# Reshaping a minibinder against thioredoxin domain-containing protein 17

The target is thioredoxin domain-containing protein 17: MGWEEKPVRGYAEFARTAQQHHGRPIFVLFSGDKDAAGHSWCPDCVTAEPVIRSELHNMPEGSIFIYCQVGDRAYWKDPNNEFRKNLKLTGVPTLLKYGTPQKLVEEECFKNRKY

The starting binder has 86 residues: QNSSSKVLEFKFPFSGTIRQDFSKIEEGLKKAKEILKKRVGKHAKSYAIALFLMESTIKKKLGDTEEVRSFLKEMNEYIEEEAKKQ

Predicted complex (target, then binder):
Amino acid sequence: MGWEEKPVRGYAEFARTAQQHHGRPIFVLFSGDKDAAGHSWCPDCVTAEPVIRSELHNMPEGSIFIYCQVGDRAYWKDPNNEFRKNLKLTGVPTLLKYGTPQKLVEEECFKNRKY
Amino acid sequence: QNSSSKVLEFKFPFSGTIRQDFSKIEEGLKKAKEILKKRVGKHAKSYAIALFLMESTIKKKLGDTEEVRSFLKEMNEYIEEEAKKQ
Repeated sequence: MGWEEKPVRGYAEFARTAQQHHGRPIFVLFSGDKDAAGHSWCPDCVTAEPVIRSELHNMPEGSIFIYCQVGDRAYWKDPNNEFRKNLKLTGVPTLLKYGTPQKLVEEECFKNRKY
Repeated sequence: QNSSSKVLEFKFPFSGTIRQDFSKIEEGLKKAKEILKKRVGKHAKSYAIALFLMESTIKKKLGDTEEVRSFLKEMNEYIEEEAKKQ
């Protein structure tokens, strides 16, 4: 047995999905939205995603991996967006263990890409 | 007594599997630190992610003790510093 992925978009869907799987280990990757062509406005997210996915086998057995697109760039830059307010997120990508204060933020852990 | 459940495997994409015996917890943690510091190098991002994902499993298998928490804190700090050099 391994892990299951649950792709979600936006805070409401993320929150509902996380609560639905209460009691299992839940890890969440918060990432900038990809457009219809599959391109993300967040270059650091593009760089980090394959590295993170290559390590998901290290999650505890029965874990849920939530891939959360947070919104477009304008929404993310709004300091009052739901992710910044409710989860105290400071950047994307962020890898978070749901229900704990533990998180990895790309800006602190990975090489920064300029725009 | 030789408990078979004290051997842990760490599977890292760029460094292969690290297998370490924790039957003697203090010695096992010391050796694990040496191995991790030797292998982190240019793959600090992958090790940070792997350790982040394995933390609860490590605590479950070795115990959620001060020694294990200190080991995890020390390794996370070491890896974070190595990642900044990238």

## The site

The binder's second helix supplies most of the starting interface. Its Phe52 rests against target Phe27, Leu95, Leu104 and their neighbours, while its Ile49 and Leu53 lie along the target stretch from Val51 to Met59. Binder Lys45 reaches target Glu106 and Phe110, just before the target's terminal loop.

All structures and binding effects here are computed, not measured. Each trial is compared with the parent sequence, the best design up to that point.

## Trial 1: E80F

With E80F in place, the binder is predicted to roughly match the parent sequence. In the binder's third helix, Glu80 only grazes target Glu108, whereas Phe80 rests against it. The closer contact brings no clear benefit, and the change is dropped.

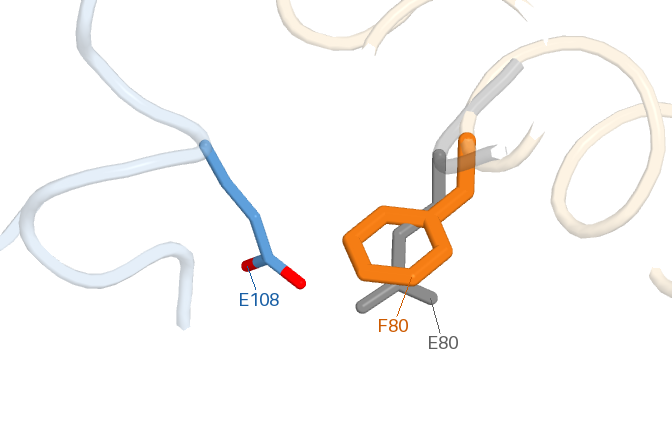
E80F beside target Glu108, with the old side chain gray, the new one orange and the target blue. Here and below, any dashes link polar atoms that lie close in one sampled model; some don't hold up in repeat predictions, and the text doesn't count them.

## Trial 2: I49Q, L53V, E55D

For I49Q, L53V and E55D, the prediction is greatly weakened binding. Binder Ile49 and Leu53 cover largely hydrophobic surface, including target Ile52 and Phe27, and binder Glu55 skims target Gln102. The variant cannot be placed reliably and is discarded. Adding polarity at 49 and shortening 53 may both spoil the packing.

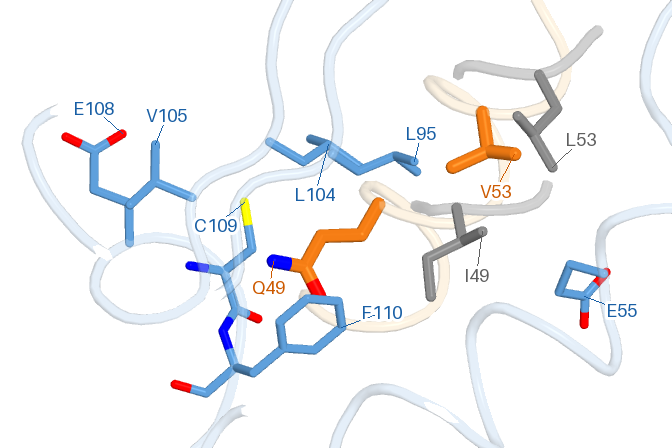
I49Q and L53V overlaid on the parent pose, near target Glu55, Leu95 and Leu104.

## Trial 3: K45A

The expectation is that K45A strengthens binding. Binder Lys45 gives up its salt bridge to target Glu106, but Ala45 still touches target Phe110, adds Lys111 and forms a backbone hydrogen bond with Asn112. Binder Ala44 and Lys42 also gain backbone hydrogen bonds, to target Asn112 and Arg113 respectively. The small side chain probably lets the backbones approach. K45A is carried forward.

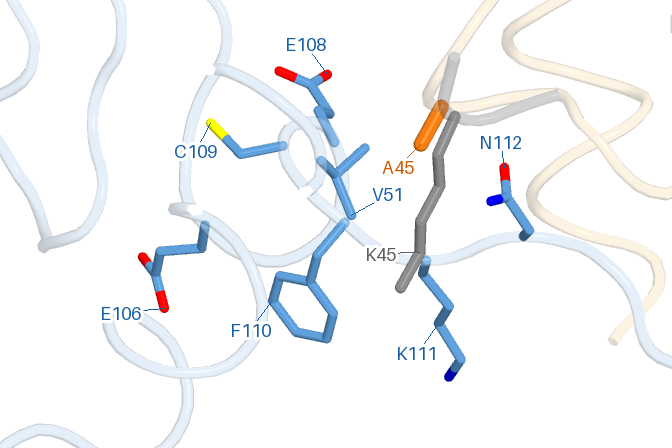
K45A with target Glu106, Phe110, Lys111 and Asn112.

## Trial 4: K42L, A45E, Q86D

With K42L, A45E and Q86D, predicted binding falls far below that of the parent sequence. All three original residues touch the target's terminal loop, and without them no dependable complex emerges. Glu45 may crowd the space that suits alanine, though its effect is not isolated. None is kept.

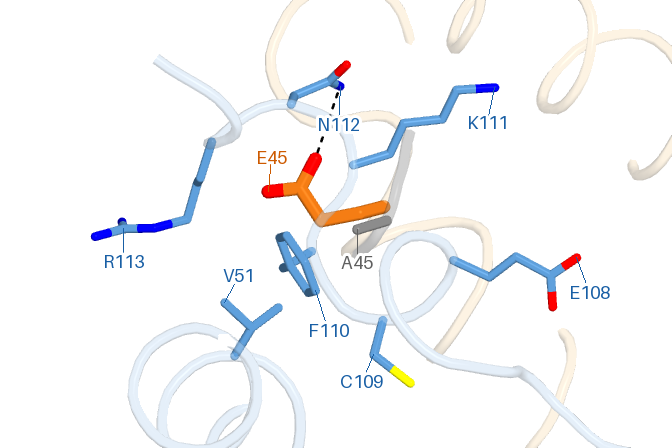
A45E with target Phe110, Lys111, Asn112 and Arg113.

## Trial 5: L53Y

The computed verdict on L53Y is much weaker binding. Binder Leu53 nestles among target Phe27, Leu56 and Met59, while the tyrosine variant finds no convincing fit. This hydrophobic patch may be unable to accommodate a larger ring tipped with a hydroxyl. Leucine stays.

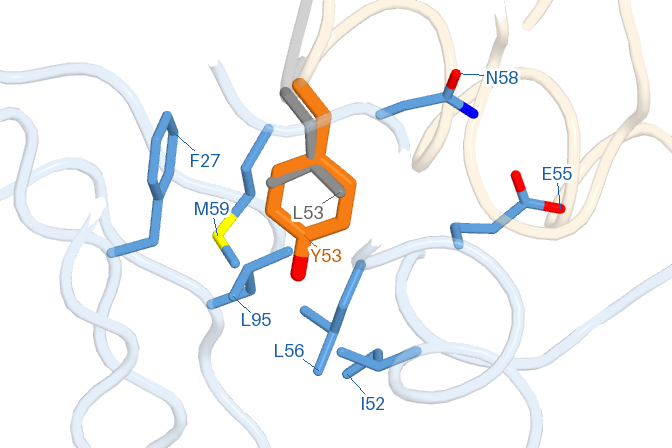
L53Y overlaid on the parent pose, near target Phe27, Leu56 and Met59.

## Trial 6: T57W

T57W is expected to weaken binding. Thr57, in the binder's second helix, brushes target Pro60, but Trp57 makes no lasting contact with the target. The added bulk apparently finds nothing to fill, and threonine is retained.

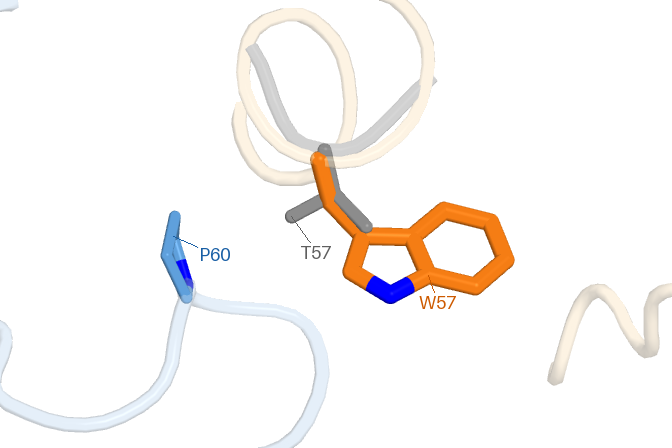
T57W with target Pro60.

## Trial 7: S46G, A50H, L53K

With S46G, A50H and L53K in place, the binder is predicted to fall far short of the parent sequence. Binder Ser46 and Ala50 touch the target only lightly, whereas Leu53 is well packed. The variant has no reliable placement and is set aside. A charge in the hydrophobic patch is a plausible cause, and glycine may also loosen the helix.

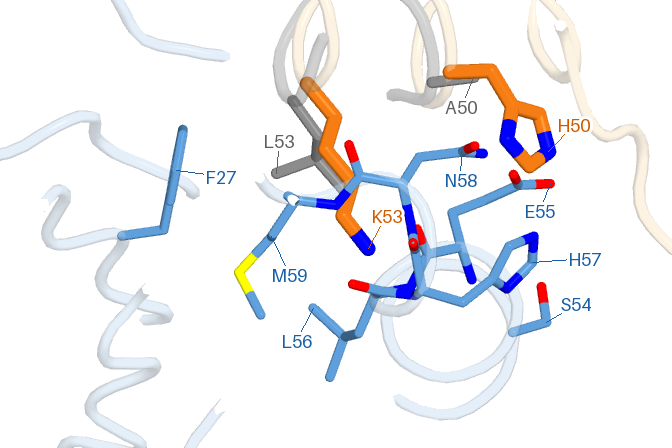
L53K and A50H overlaid on the parent pose, near target Phe27, Glu55 and Asn58.

## Trial 8: E55A

For E55A, the prediction is a large loss of binding. Binder Glu55 hydrogen-bonds to target Gln102 in the parent sequence. Alanine's side chain cannot do so, and the binding mode becomes uncertain, although that bond alone may not explain so large an effect. Glutamate stays.

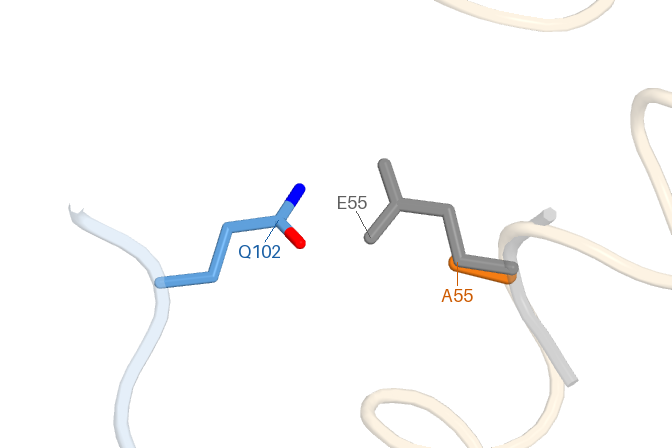
E55A overlaid on the parent pose, near target Gln102.

## Trial 9: G41Q, A50H, L53F

G41Q, A50H and L53F are expected to weaken binding. On the binder, Gln41 grazes target Arg113 as glycine does, His50 gains hydrogen bonds to target Glu55 and Asn58, and Phe53 adds target Leu95 to leucine's contacts. However, binder Lys42 loses its packing and backbone bond with target Arg113, which may outweigh those gains. The changes are dropped.

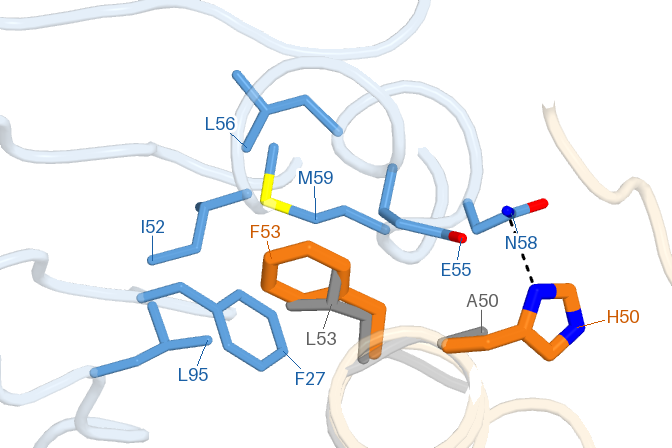
L53F and A50H with target Phe27, Glu55, Asn58 and Leu95.

## Trial 10: S46H, I49H, Q86D

With S46H, I49H and Q86D, the modelled binder greatly underperforms the parent sequence. Binder Ile49 fits against target Val51, Ile52, Leu104 and Cys109, with binder Ser46 nearby, and polar histidine rings probably suit this space poorly. Binder Gln86, which touches target Arg113, may matter too. The variant yields no trustworthy complex and is not kept.

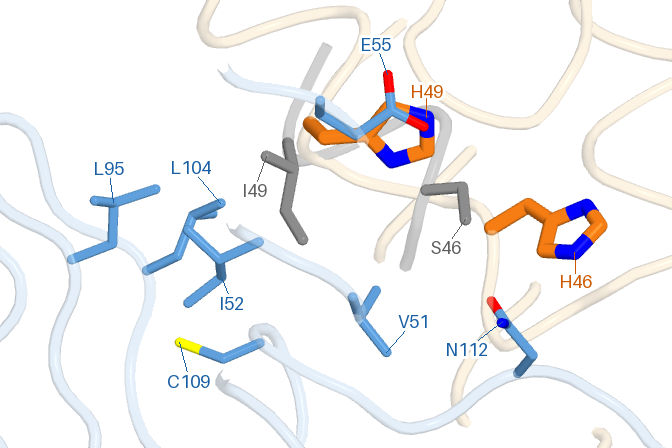
I49H and S46H overlaid on the parent pose, near target Val51, Ile52 and Asn112.

## Trial 11: K11R, A48V, L53K

The computed call on K11R, A48V and L53K is far weaker binding. Binder Lys11 makes backbone hydrogen bonds with target His57 and Asn58, and binder Ala48 skims target Leu104. The new contacts cannot be assigned, but Lys53 again seems ill suited to leucine's hydrophobic surroundings. The parent sequence stands.

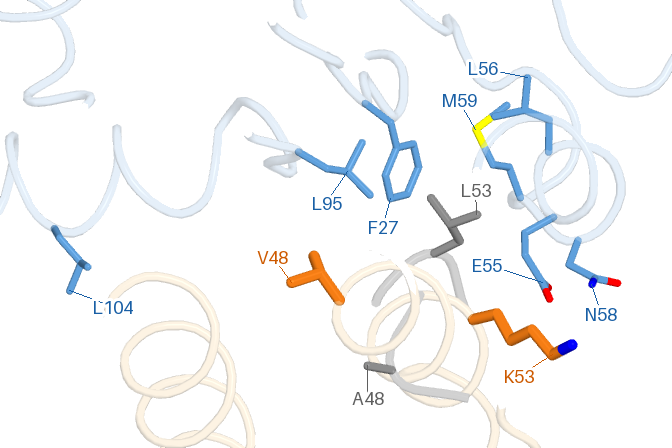
L53K and A48V with target Phe27, Met59 and Leu104.

## Trial 12: P13A, I49T, F52D

P13A, I49T and F52D are expected to weaken binding sharply. Binder Pro13 leans on target Glu55, while binder Ile49 and Phe52 cover the hydrophobic centre of the site. The variant lacks a well-defined placement and is discarded. Replacing an aromatic ring with a short, charged side chain is probably costly, though the other changes may contribute.

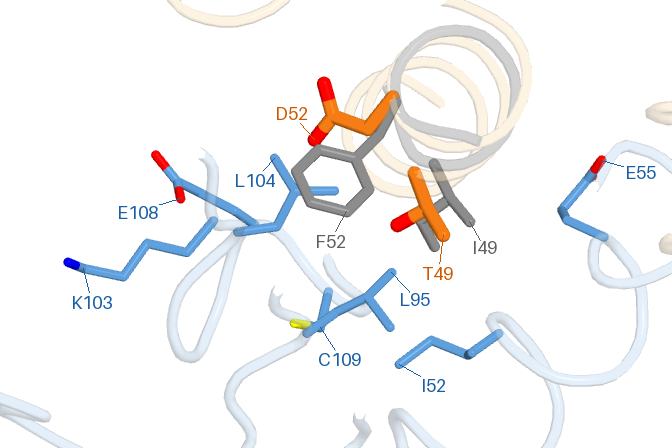
F52D and I49T overlaid on the parent pose, near target Ile52, Leu95 and Leu104.

## Trial 13: P13S, A45K, S56D

With P13S, A45K and S56D, predicted binding about matches the parent sequence. The binder shifts: its Ser13 hydrogen-bonds to the backbone of target Ser54, and its Asp56 turns a light touch on target Lys97 into a salt bridge. With lysine back at binder position 45, the backbone bonds to target Asn112 and Arg113 disappear. Gains and losses seem to cancel, and nothing is carried forward.

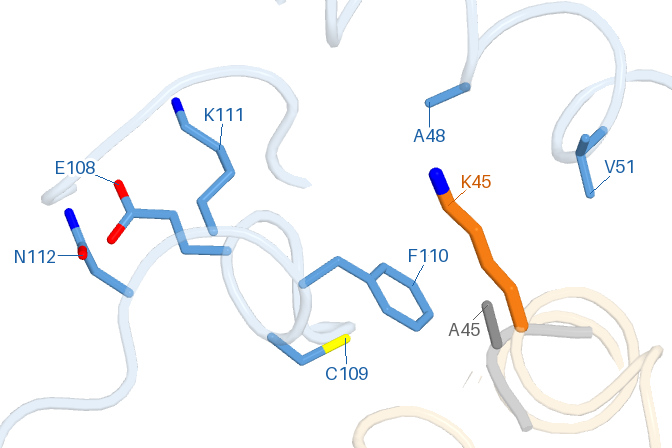
A45K with target Phe110, Lys111 and Asn112.

## Trial 14: A44P, E80F, A83M

For A44P, E80F and A83M, the prediction is improved binding. Binder Pro44 trades alanine's backbone bond to target Asn112 for packing against it. Binder positions 80 and 83, previously without stable contacts, now engage: Phe80 meets target Leu104 and Glu108, and Met83 meets target Glu108 and Lys111. Binder Glu82 also gains a backbone bond with target Arg113.

The third helix appears to broaden the interface. E80F alone makes little difference in the starting design, so the gain may depend on its companions or on Ala45. All three changes are kept.

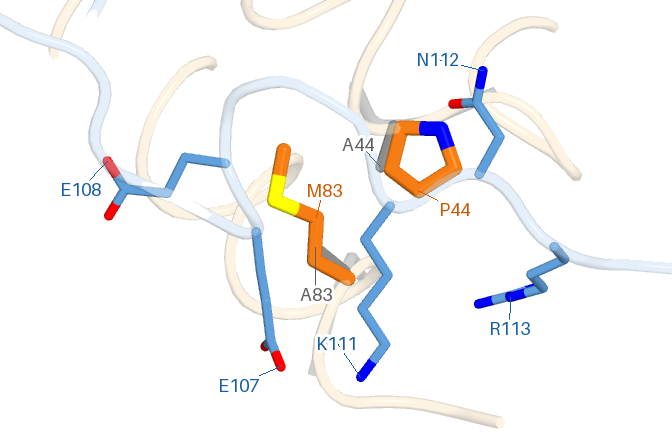
A44P and A83M with target Glu108, Lys111, Asn112 and Arg113.

## Trial 15: A45Q

A45Q is expected to weaken binding. Binder Gln45 still touches target Phe110 but loses alanine's backbone bonds to target Lys111 and Asn112. Binder Pro44, Ser46 and Glu82 also lose interactions with that loop. This single change supports the idea that a small residue here permits close approach, and alanine stays.

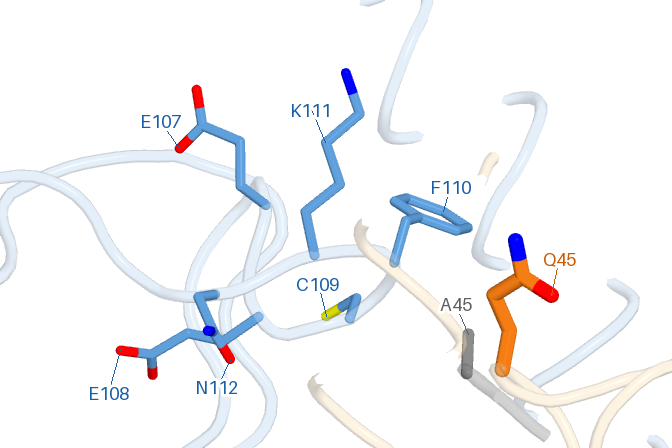
A45Q with target Phe110, Lys111 and Asn112.

## Trial 16: S15G, I35K, M54L

With S15G, I35K and M54L in place, the binder is predicted to outbind the parent sequence. Binder positions 15, in a loop, and 35, in the first helix, have no persistent target contact before or after. Binder Leu54 rests on target Asn58 just as methionine does. The contacts do not explain the gain, but all three changes are carried forward.

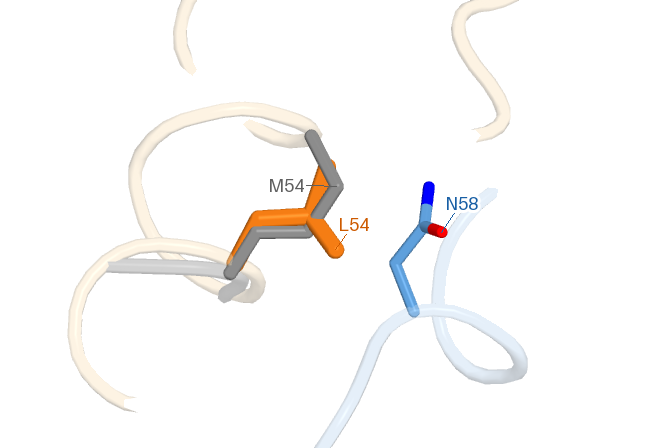
M54L with target Asn58.

## Trial 17: K42V, L54R, M83R

The computed verdict on K42V, L54R and M83R is much weaker binding. Binder Val42 loses lysine's hold on target Arg113 and only brushes target Tyr115. Binder Arg54 still touches target Asn58, while binder Arg83 bonds to the backbone of target Glu108 but leaves Lys111. Binder Phe80 also parts from target Leu104. A looser fit along the terminal loop may explain the decline, and the changes are dropped.

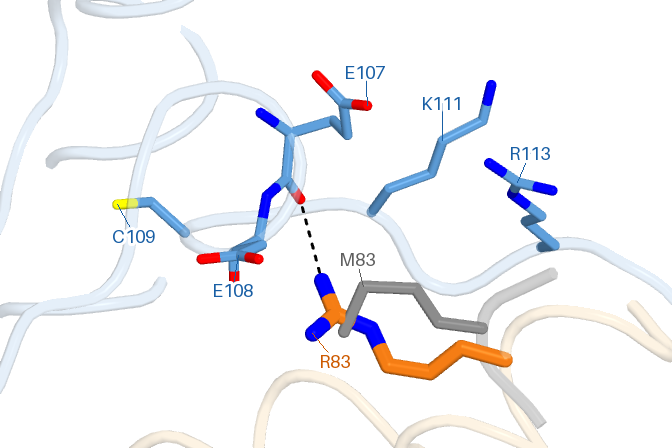
M83R with target Glu108, Lys111 and Arg113.

## The resulting design

The best design comes from trial 16 and carries S15G, I35K, A44P, K45A, M54L, E80F and A83M. It is predicted to bind far better than the start, with a confidently modelled interface.

Its sequence is: QNSSSKVLEFKFPFGGTIRQDFSKIEEGLKKAKEKLKKRVGKHPASYAIALFLLESTIKKKLGDTEEVRSFLKEMNEYIFEEMKKQ

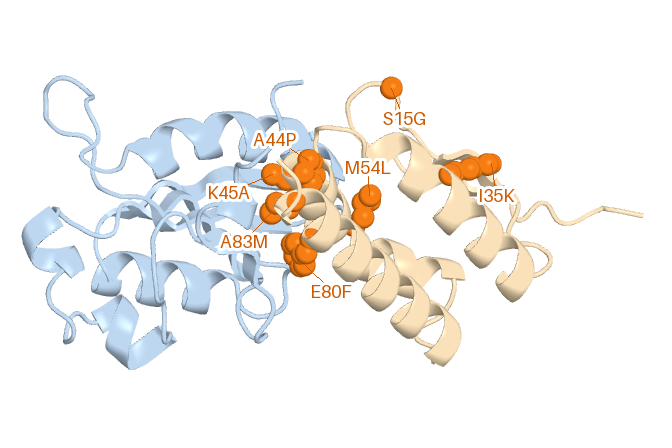
The final complex, with the target pale blue, the binder pale orange and side chains that differ from the start as orange spheres.

## What this target wants

The predictions favor a hydrophobic centre of binder Ile49, Phe52 and Leu53, flanked by binder Glu55 bonding to target Gln102. They also favor close backbone contact with target Lys111 to Arg113, made by a small alanine at binder position 45 along with Lys42 and Ser46. Larger hydrophobic residues at binder positions 80 and 83 extend the interface, though their benefit appears only in combination with Pro44.

The predictions argue against tyrosine at binder position 53, alanine at 55, tryptophan at 57 and longer side chains at 45 without compensating contacts. Polar or charged residues in the hydrophobic centre also look unfavorable, judging from combined changes. New contacts elsewhere bring no predicted gain when the hold on the target's terminal loop is lost.